A glutamate on one of the target's strands, beside a short helix with an exposed proline, gave this site its character. Around it lay more acidic side chains, a hydrophobic patch and a proline-rich loop. The target was an allene oxide cyclase barrel-like domain-containing protein from Actinomycetes, and the binder was a nanobody.

Target sequence: MRRQTLLLRFEPRATPPTDDPPTFDVTSGPGTVTLLEGDEDGVPTSARYASHVTMTGEDTFEETGEITFDGGSFTLSTPIPGVMQEFPESGMVLGAVTWRVQGSGRFSGASGLVSSNFAFQTDGSGAIEEQVARIVLP

Starting nanobody: EVQLVESGGGVVQPGGSLRLSCAASGFNVSGSYMAWYRQAAGIERELIASIEPDGSINYVDSVKGRFTISRDNSENTMYLQMNSLRAEDTGLYYCARHSALNPKKPYWGQGTLVTVSS

Computed backbone of the complex, before any changes:
């Protein structure tokens, strides 16, 4: 089994919240992929992702979705709720979440955990997200 | 702390005009979902005008063409200019800031009373 630690950087976009409970569709890409540690073989240079966020409390959420690379993908879900919080004085939402991921295609048999940390401006003018993925591959 | 304070209500004859103000603190009016609601006696609050973070403006049909929502970013204040007032415009007027995460839970002001009577 091989290991890779990847840094993924995205500028995501989210739809306005809908329904009760509030839900968001999130998309991003292309984003960059950087190897931080581990096996260099098969490391992609870019990625895209799409996910669906459902608020489960005032500042908690669950998320499902997919990170897509050339020829492969990771399906993602939240084993524990993520958190996000509005900071009206700065016009920001900040958040963090852990994803459990499973690989497909060229990543078949891979699995791992991803920590995502993100910030977006509530007026829609910008967003940044950093994800650290620690994955185990065949 | 998010706070909203309405002012400018009063008594006016039909056909008259009033300008309502909503002074905001604890956030910037620019880039926020801001709205005016009104509540007549025995009726739930109704949305009448809004300005979205990107500056897009919406009105309900009953006020379109008579009311104008605006904002002054340097004063951190939202306004509602009300012209051609009618008796059915009588009620409490509230400004609101909608949360980016929980839009069903706005921050409310305390309201300002508008009475249109002859």

All structures and binding outcomes described here were computed, not measured. Residues are numbered sequentially along each chain, without an antibody scheme, and every mutation belongs to the binder.

At the start, the binder's CDR3 held that glutamate, target E86, through a salt bridge from R97 and a hydrogen bond from S99. Binder L101 covered target M84, Q85 and V93, while binder V2 and F27 rested on the helix proline, P88. Each candidate was made from, and compared with, the working design, meaning the best one so far.

The first candidate, N28L+G31A, changed CDR1, where N28 only grazed target P88 and E89, and G31 only grazed target T122 and D123. The pair seemed to help predicted binding and was kept. L28 made a backbone-to-backbone hydrogen bond with P88 and lay against target E89 and S90, while the A31 backbone bonded to T122. Binder V2 lost its contact with P88. CDR1 had probably become better seated, though this candidate alone could not apportion the credit.

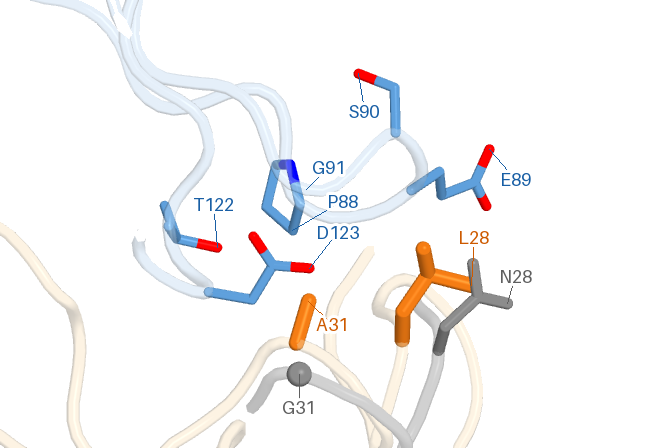
N28L+G31A near target P88, E89, S90, T122 and D123, with old side chains in gray, new ones in orange and target residues in blue. Only one of the repeated predictions is pictured each time, with dashes for its possible hydrogen bonds; the text counts only contacts that most of the models share.

R97Q+S99D+A100I changed CDR3. R97 had paired with target E86 and touched P88, S99 now only brushed E86, and A100 lay against target T122. Predicted affinity fell sharply, and the candidate was dropped. It could not be placed reliably on the target, so its contacts were unknown. Removing a positive charge and adding a negative one beside E86 was a plausible cause, but the bulkier isoleucine may also have contributed.

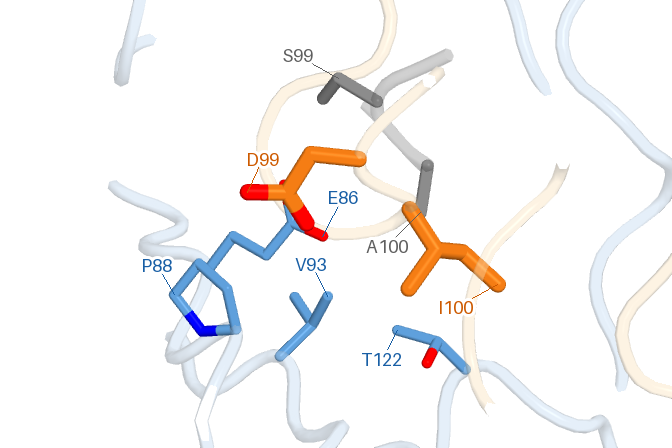
A100I and S99D laid onto the earlier design's pose, with target E86, P88, V93 and T122.

G26K replaced a CDR1 glycine that scarcely reached target P88 and E89. It merited attention because it improved modelled binding, and it joined the working design. The lysine lay against E89, and binder V2 regained P88. No salt bridge appeared, but a long, positive side chain probably suited this acidic edge.

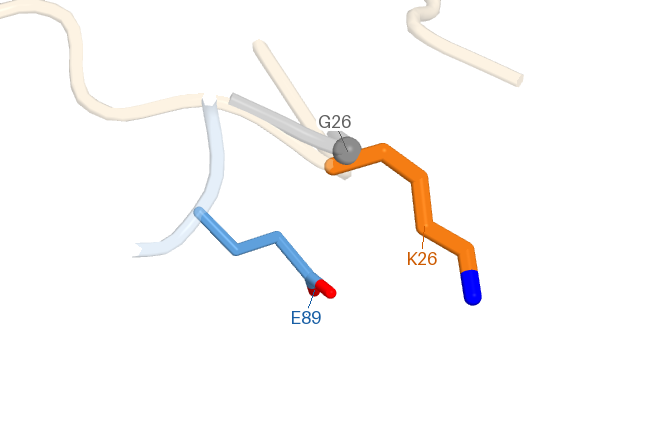
G26K beside target E89.

S99N+P103F+P106V altered CDR3, where S99 was again hydrogen-bonded to target E86, P103 rested on target P17 and P22, and P106 had no lasting contact. Edited this way, the binder was expected to bind more strongly, and all three mutations were carried forward. N99 kept the bond to E86, F103 only skimmed target D19, and V106 stayed clear. Binder A100 left T122 to lie against E86 and bond to it through its backbone, and binder N102 met P22. The gain may have come from a resettling of the whole loop.

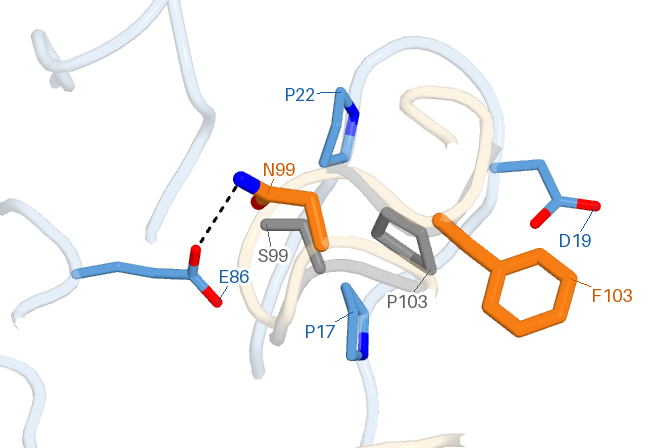
P103F and S99N with target P17, D19, P22 and E86.

E52R reversed the charge of a CDR2 residue that had no stable partner on the target. It seemed not to matter for predicted binding, so E52 stayed. The arginine found no partner either, suggesting that extra positive charge was not enough by itself, even against an acidic site.

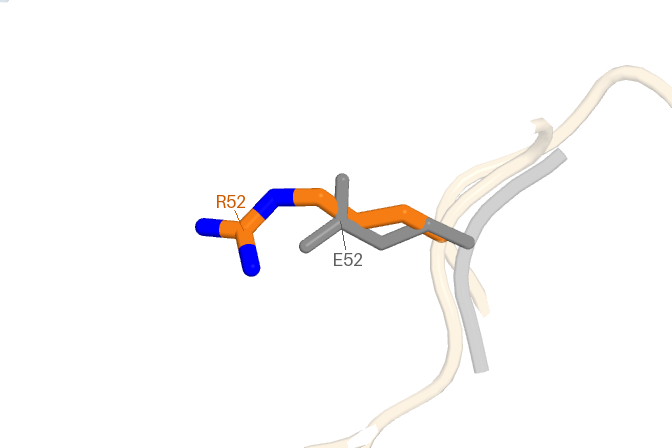
E52R, with no target residue near enough to be drawn.

K26G+A31G restored two CDR1 glycines, replacing the lysine against target E89 and the alanine whose backbone bonded to target T122. Computed affinity went down, and the working design stood. G26 only grazed the helix. G31 kept its bond, although binder P53 lost contact with target D123. Given the earlier gain from G26K, the missing lysine was the likelier cause.

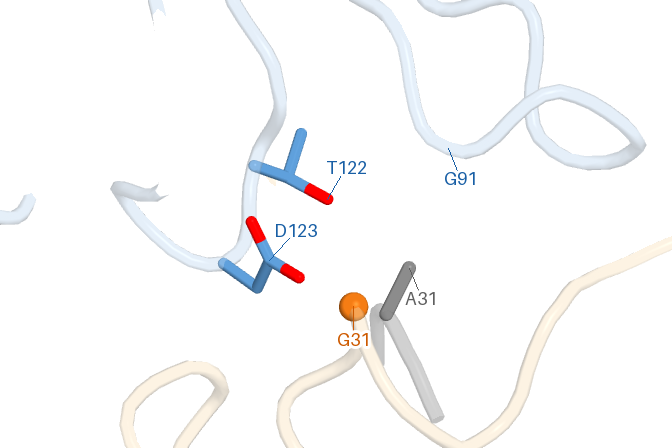
A31G with target G91, T122 and D123.

A100N changed the CDR3 alanine that lay against target E86 and bonded to it through its backbone. It was instructive because it impaired predicted binding, and it was set aside. N100 retained the backbone bond but leaned on target T122 instead. A small side chain probably fitted more snugly beside the glutamate.

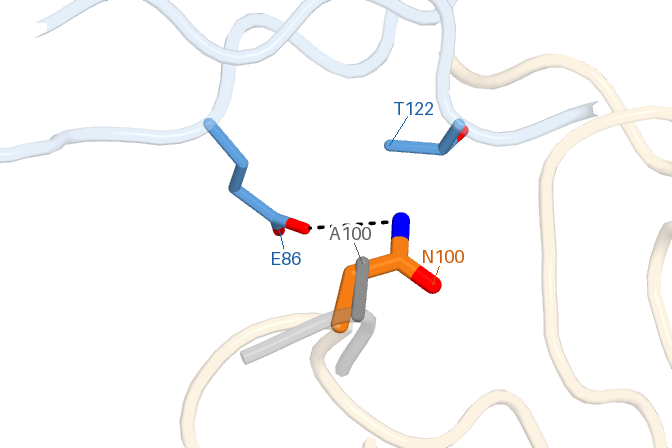
A100N with target E86 and T122.

L28Y put an aromatic ring in place of the leucine that bonded to the backbone of target P88 and covered E89 and S90. With this mutation, the binder was expected to bind far less strongly, so leucine stayed. Y28 kept only the S90 contact, and a new contact between binder R97 and P88 did not compensate. The ring may have been too large to let the two backbones meet.

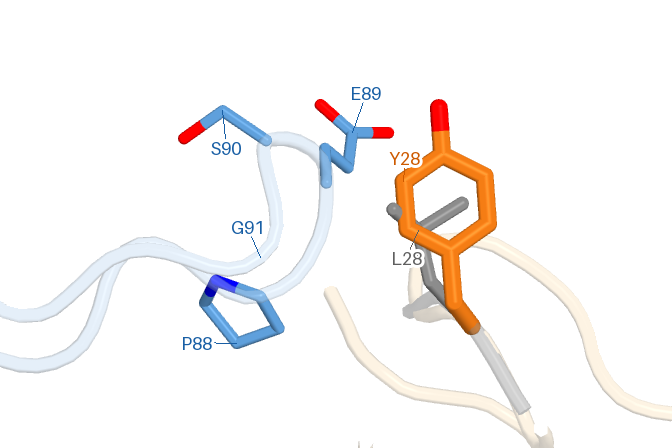
L28Y with target P88, E89, S90 and G91.

L28N returned the same leucine, with its hold on target P88, E89 and S90, to the original asparagine. This appeared to hurt predicted binding greatly and was not kept. N28 hardly reached the helix and binder K26 lost E89, although binder R97 and A100 gained contacts with target P88 and T122, respectively. Together with the tyrosine result, this suggested that a medium-sized aliphatic side chain held CDR1 against the helix.

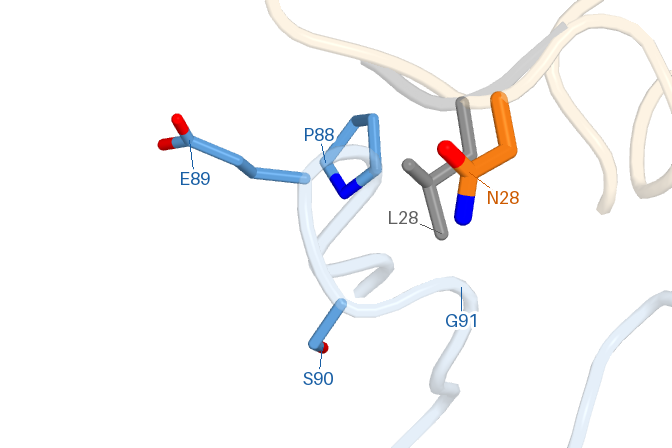
L28N with target P88, E89, S90 and G91.

H98K changed a CDR3 histidine that made no lasting contact with the target. Predicted affinity rose, and the lysine entered the working design. K98 made no steady contact either, but binder F103 settled onto target P16 and P17, while A100 kept only its backbone bond to target E86. The effect was presumably indirect, through loop shape or longer-range attraction, and the contacts did not settle which.

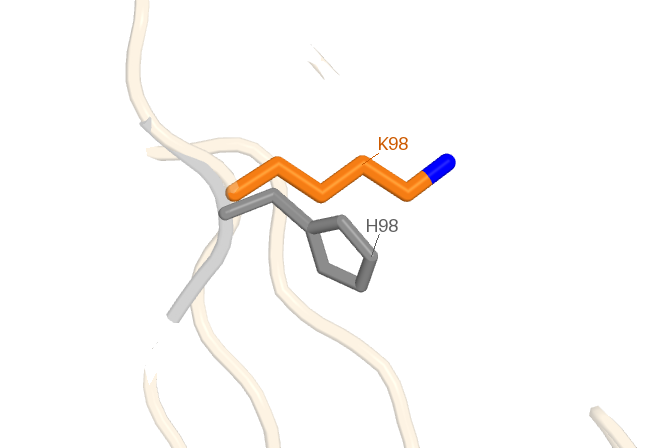
H98K, with no target residue near enough to be drawn.

A31G, now on its own, removed the methyl group from the residue whose backbone bonded to target T122. It was informative because it left modelled binding about where it was, and A31 was retained. G31 kept the bond, which needed no side chain, while binder P53 again lost target D123. This pointed to position 26 as the source of the loss in K26G+A31G.

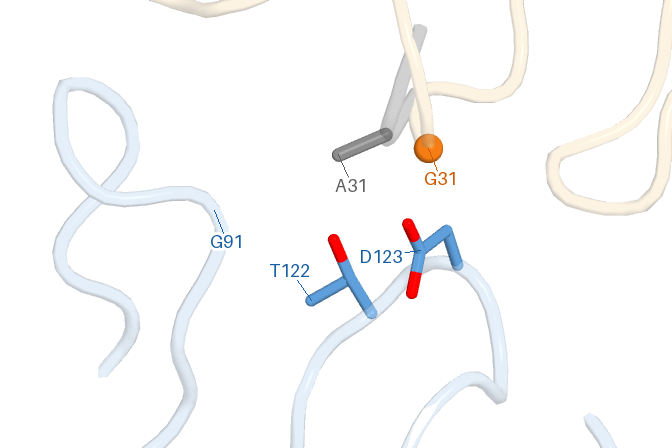
A31G with target G91, T122 and D123.

K26E+N102F changed the CDR1 lysine lying against target E89 and the CDR3 asparagine resting on target P22. So edited, the binder was predicted to bind much more weakly, and both mutations were discarded. E26 brought a negative charge close to E89. F102 spread over target P17, P22, F24 and M55, and binder K104 reached P22, but N99 lost its bond to target E86 and L101 lost target F24 and Q85. Charge repulsion, displacement of CDR3 or both could have outweighed the new contacts.

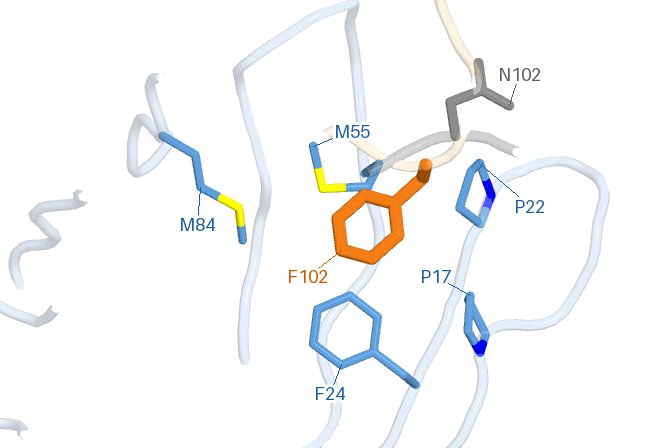
N102F with target P17, P22, F24, M55 and M84.

F27Y+Y33H+F103V replaced three aromatic residues. F27 had rested on target P88, Y33 had brushed target P16, and F103 had covered P16 and P17. The combination seemed very damaging to predicted binding and was dropped. Y27 still met P88, H33 had no stable contact, and V103 touched target P17 and D19. Binder K26 lost target E89, and binder K104 lost D19. Both loops appeared disturbed, so no single mutation could be blamed.

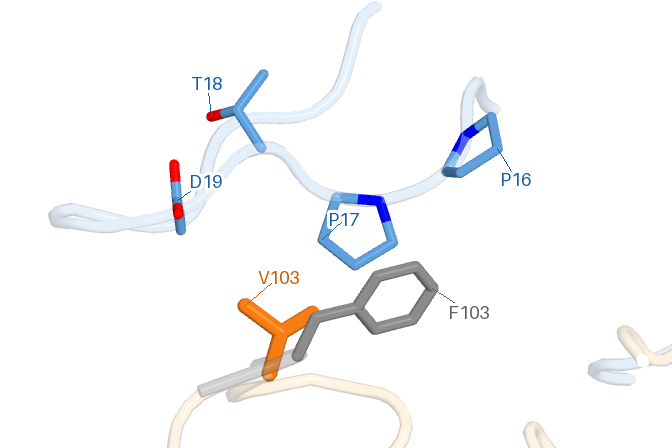
F103V with target P16, P17, T18 and D19.

F27G removed the CDR1 ring that rested on target P88. Computed affinity dropped steeply, and phenylalanine stayed. G27 only skimmed the helix, and binder K26 lost target E89. New contacts from binder P53, R97 and K104 did not make up for this. Aromatic rings stack well on proline, and this one probably also braced CDR1.

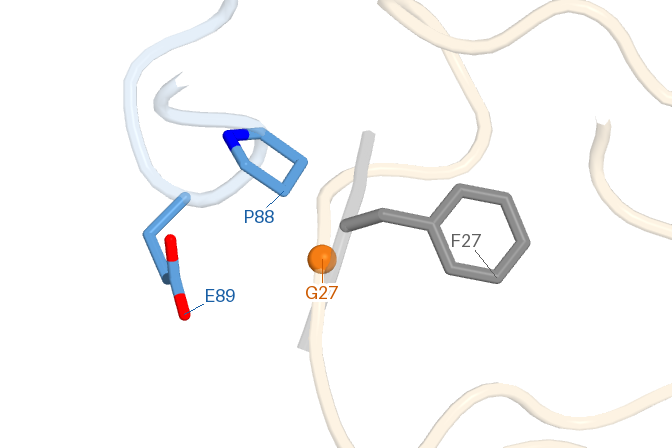
F27G with target P88 and E89.

A100I+L101S+F103E changed CDR3, where the A100 backbone bonded to target E86, L101 covered target F24, M84, Q85 and V93, and F103 lay on target P16 and P17. It deserved a look because it severely impaired predicted binding, and it was rejected. No dependable binding arrangement emerged. Polar side chains were probably poor partners for these largely nonpolar surfaces, though A100I, present in both candidates that could not be placed, was also suspect.

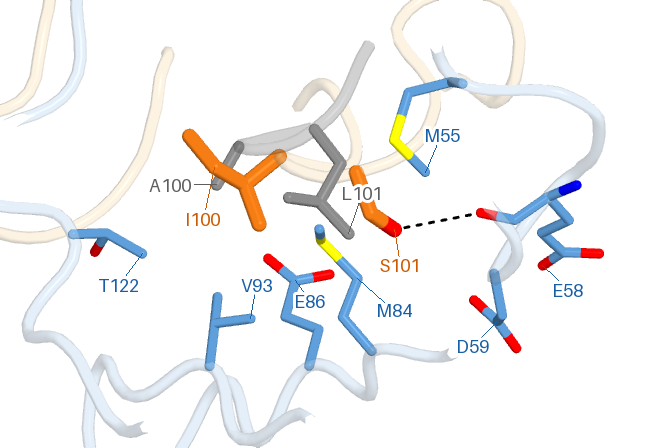
L101S and A100I with target residues including M84, E86, V93 and T122.

S30G trimmed a CDR1 serine that only brushed target D123. With this change, the binder was expected to bind about as strongly as before, and S30 stayed. Glycine made the same marginal contact, suggesting that the hydroxyl contributed little.

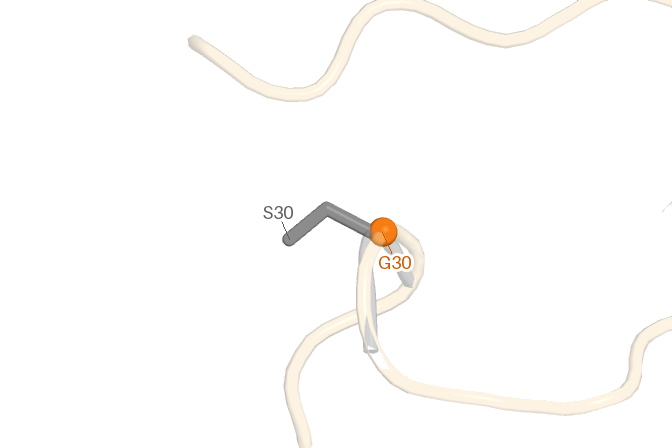
S30G, with no target residue near enough to be drawn.

A31Q+P53Y enlarged the CDR1 alanine bonded to target T122 and the CDR2 proline lying against target D123. The pair seemed to hurt predicted binding and was not adopted. Q31 kept the backbone bond, touched target G91 and D123, and added hydrogen bonds to both T122 and D123, while Y53 rested on T122. These richer contacts did not explain the loss. Stripping water from polar groups, or giving up proline's rigidity, may have cost more than they returned.

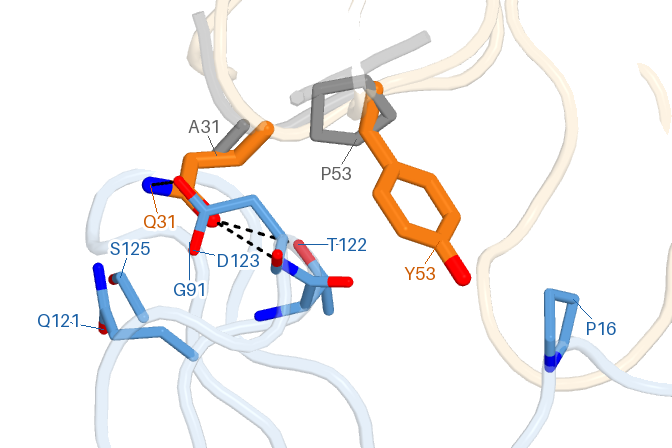
A31Q+P53Y with target residues including G91, Q121, T122 and D123.

The best design overall was the one reached with H98K. It carried G26K+N28L+G31A+H98K+S99N+P103F+P106V, had a confidently modelled interface, and was predicted to bind far better than the starting nanobody.

Final sequence: EVQLVESGGGVVQPGGSLRLSCAASKFLVSASYMAWYRQAAGIERELIASIEPDGSINYVDSVKGRFTISRDNSENTMYLQMNSLRAEDTGLYYCARKNALNFKKVYWGQGTLVTVSS

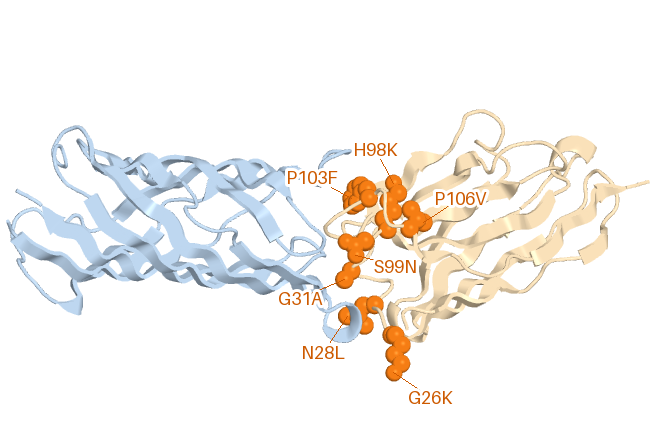
The final complex, with the target in pale blue, the binder in pale orange and the side chains that differ from the start as orange spheres.

The predictions favored a binder that held the target's short helix with CDR1. The clearest evidence, from single mutations, supported lysine at binder position 26 beside target E89, phenylalanine at 27 on target P88, and leucine at 28, where both tyrosine and asparagine fared far worse. Positions 30 and 31 tolerated glycine.

In CDR3, they favored surrounding target E86 with a positive R97, a hydrogen-bonding side chain at 99 and a small alanine at 100, with K98 helping indirectly. Hydrophobic L101 covered the target's F24, M84 and V93 patch, aromatic F103 met target P16 and P17, and K105 formed a salt bridge with target E58. The preferences at 97, 99, 101 and 103 were less certain because those positions changed only in combinations, and K105 was never varied.

The predictions disfavored candidates that put acidic side chains near target E86 or E89, stripped the hydrophobic residues from the interface, or added bulk at binder positions 28, 100 or 102. Extra contacts did not guarantee better predicted binding, particularly when the hold on the helix or on E86 loosened in exchange.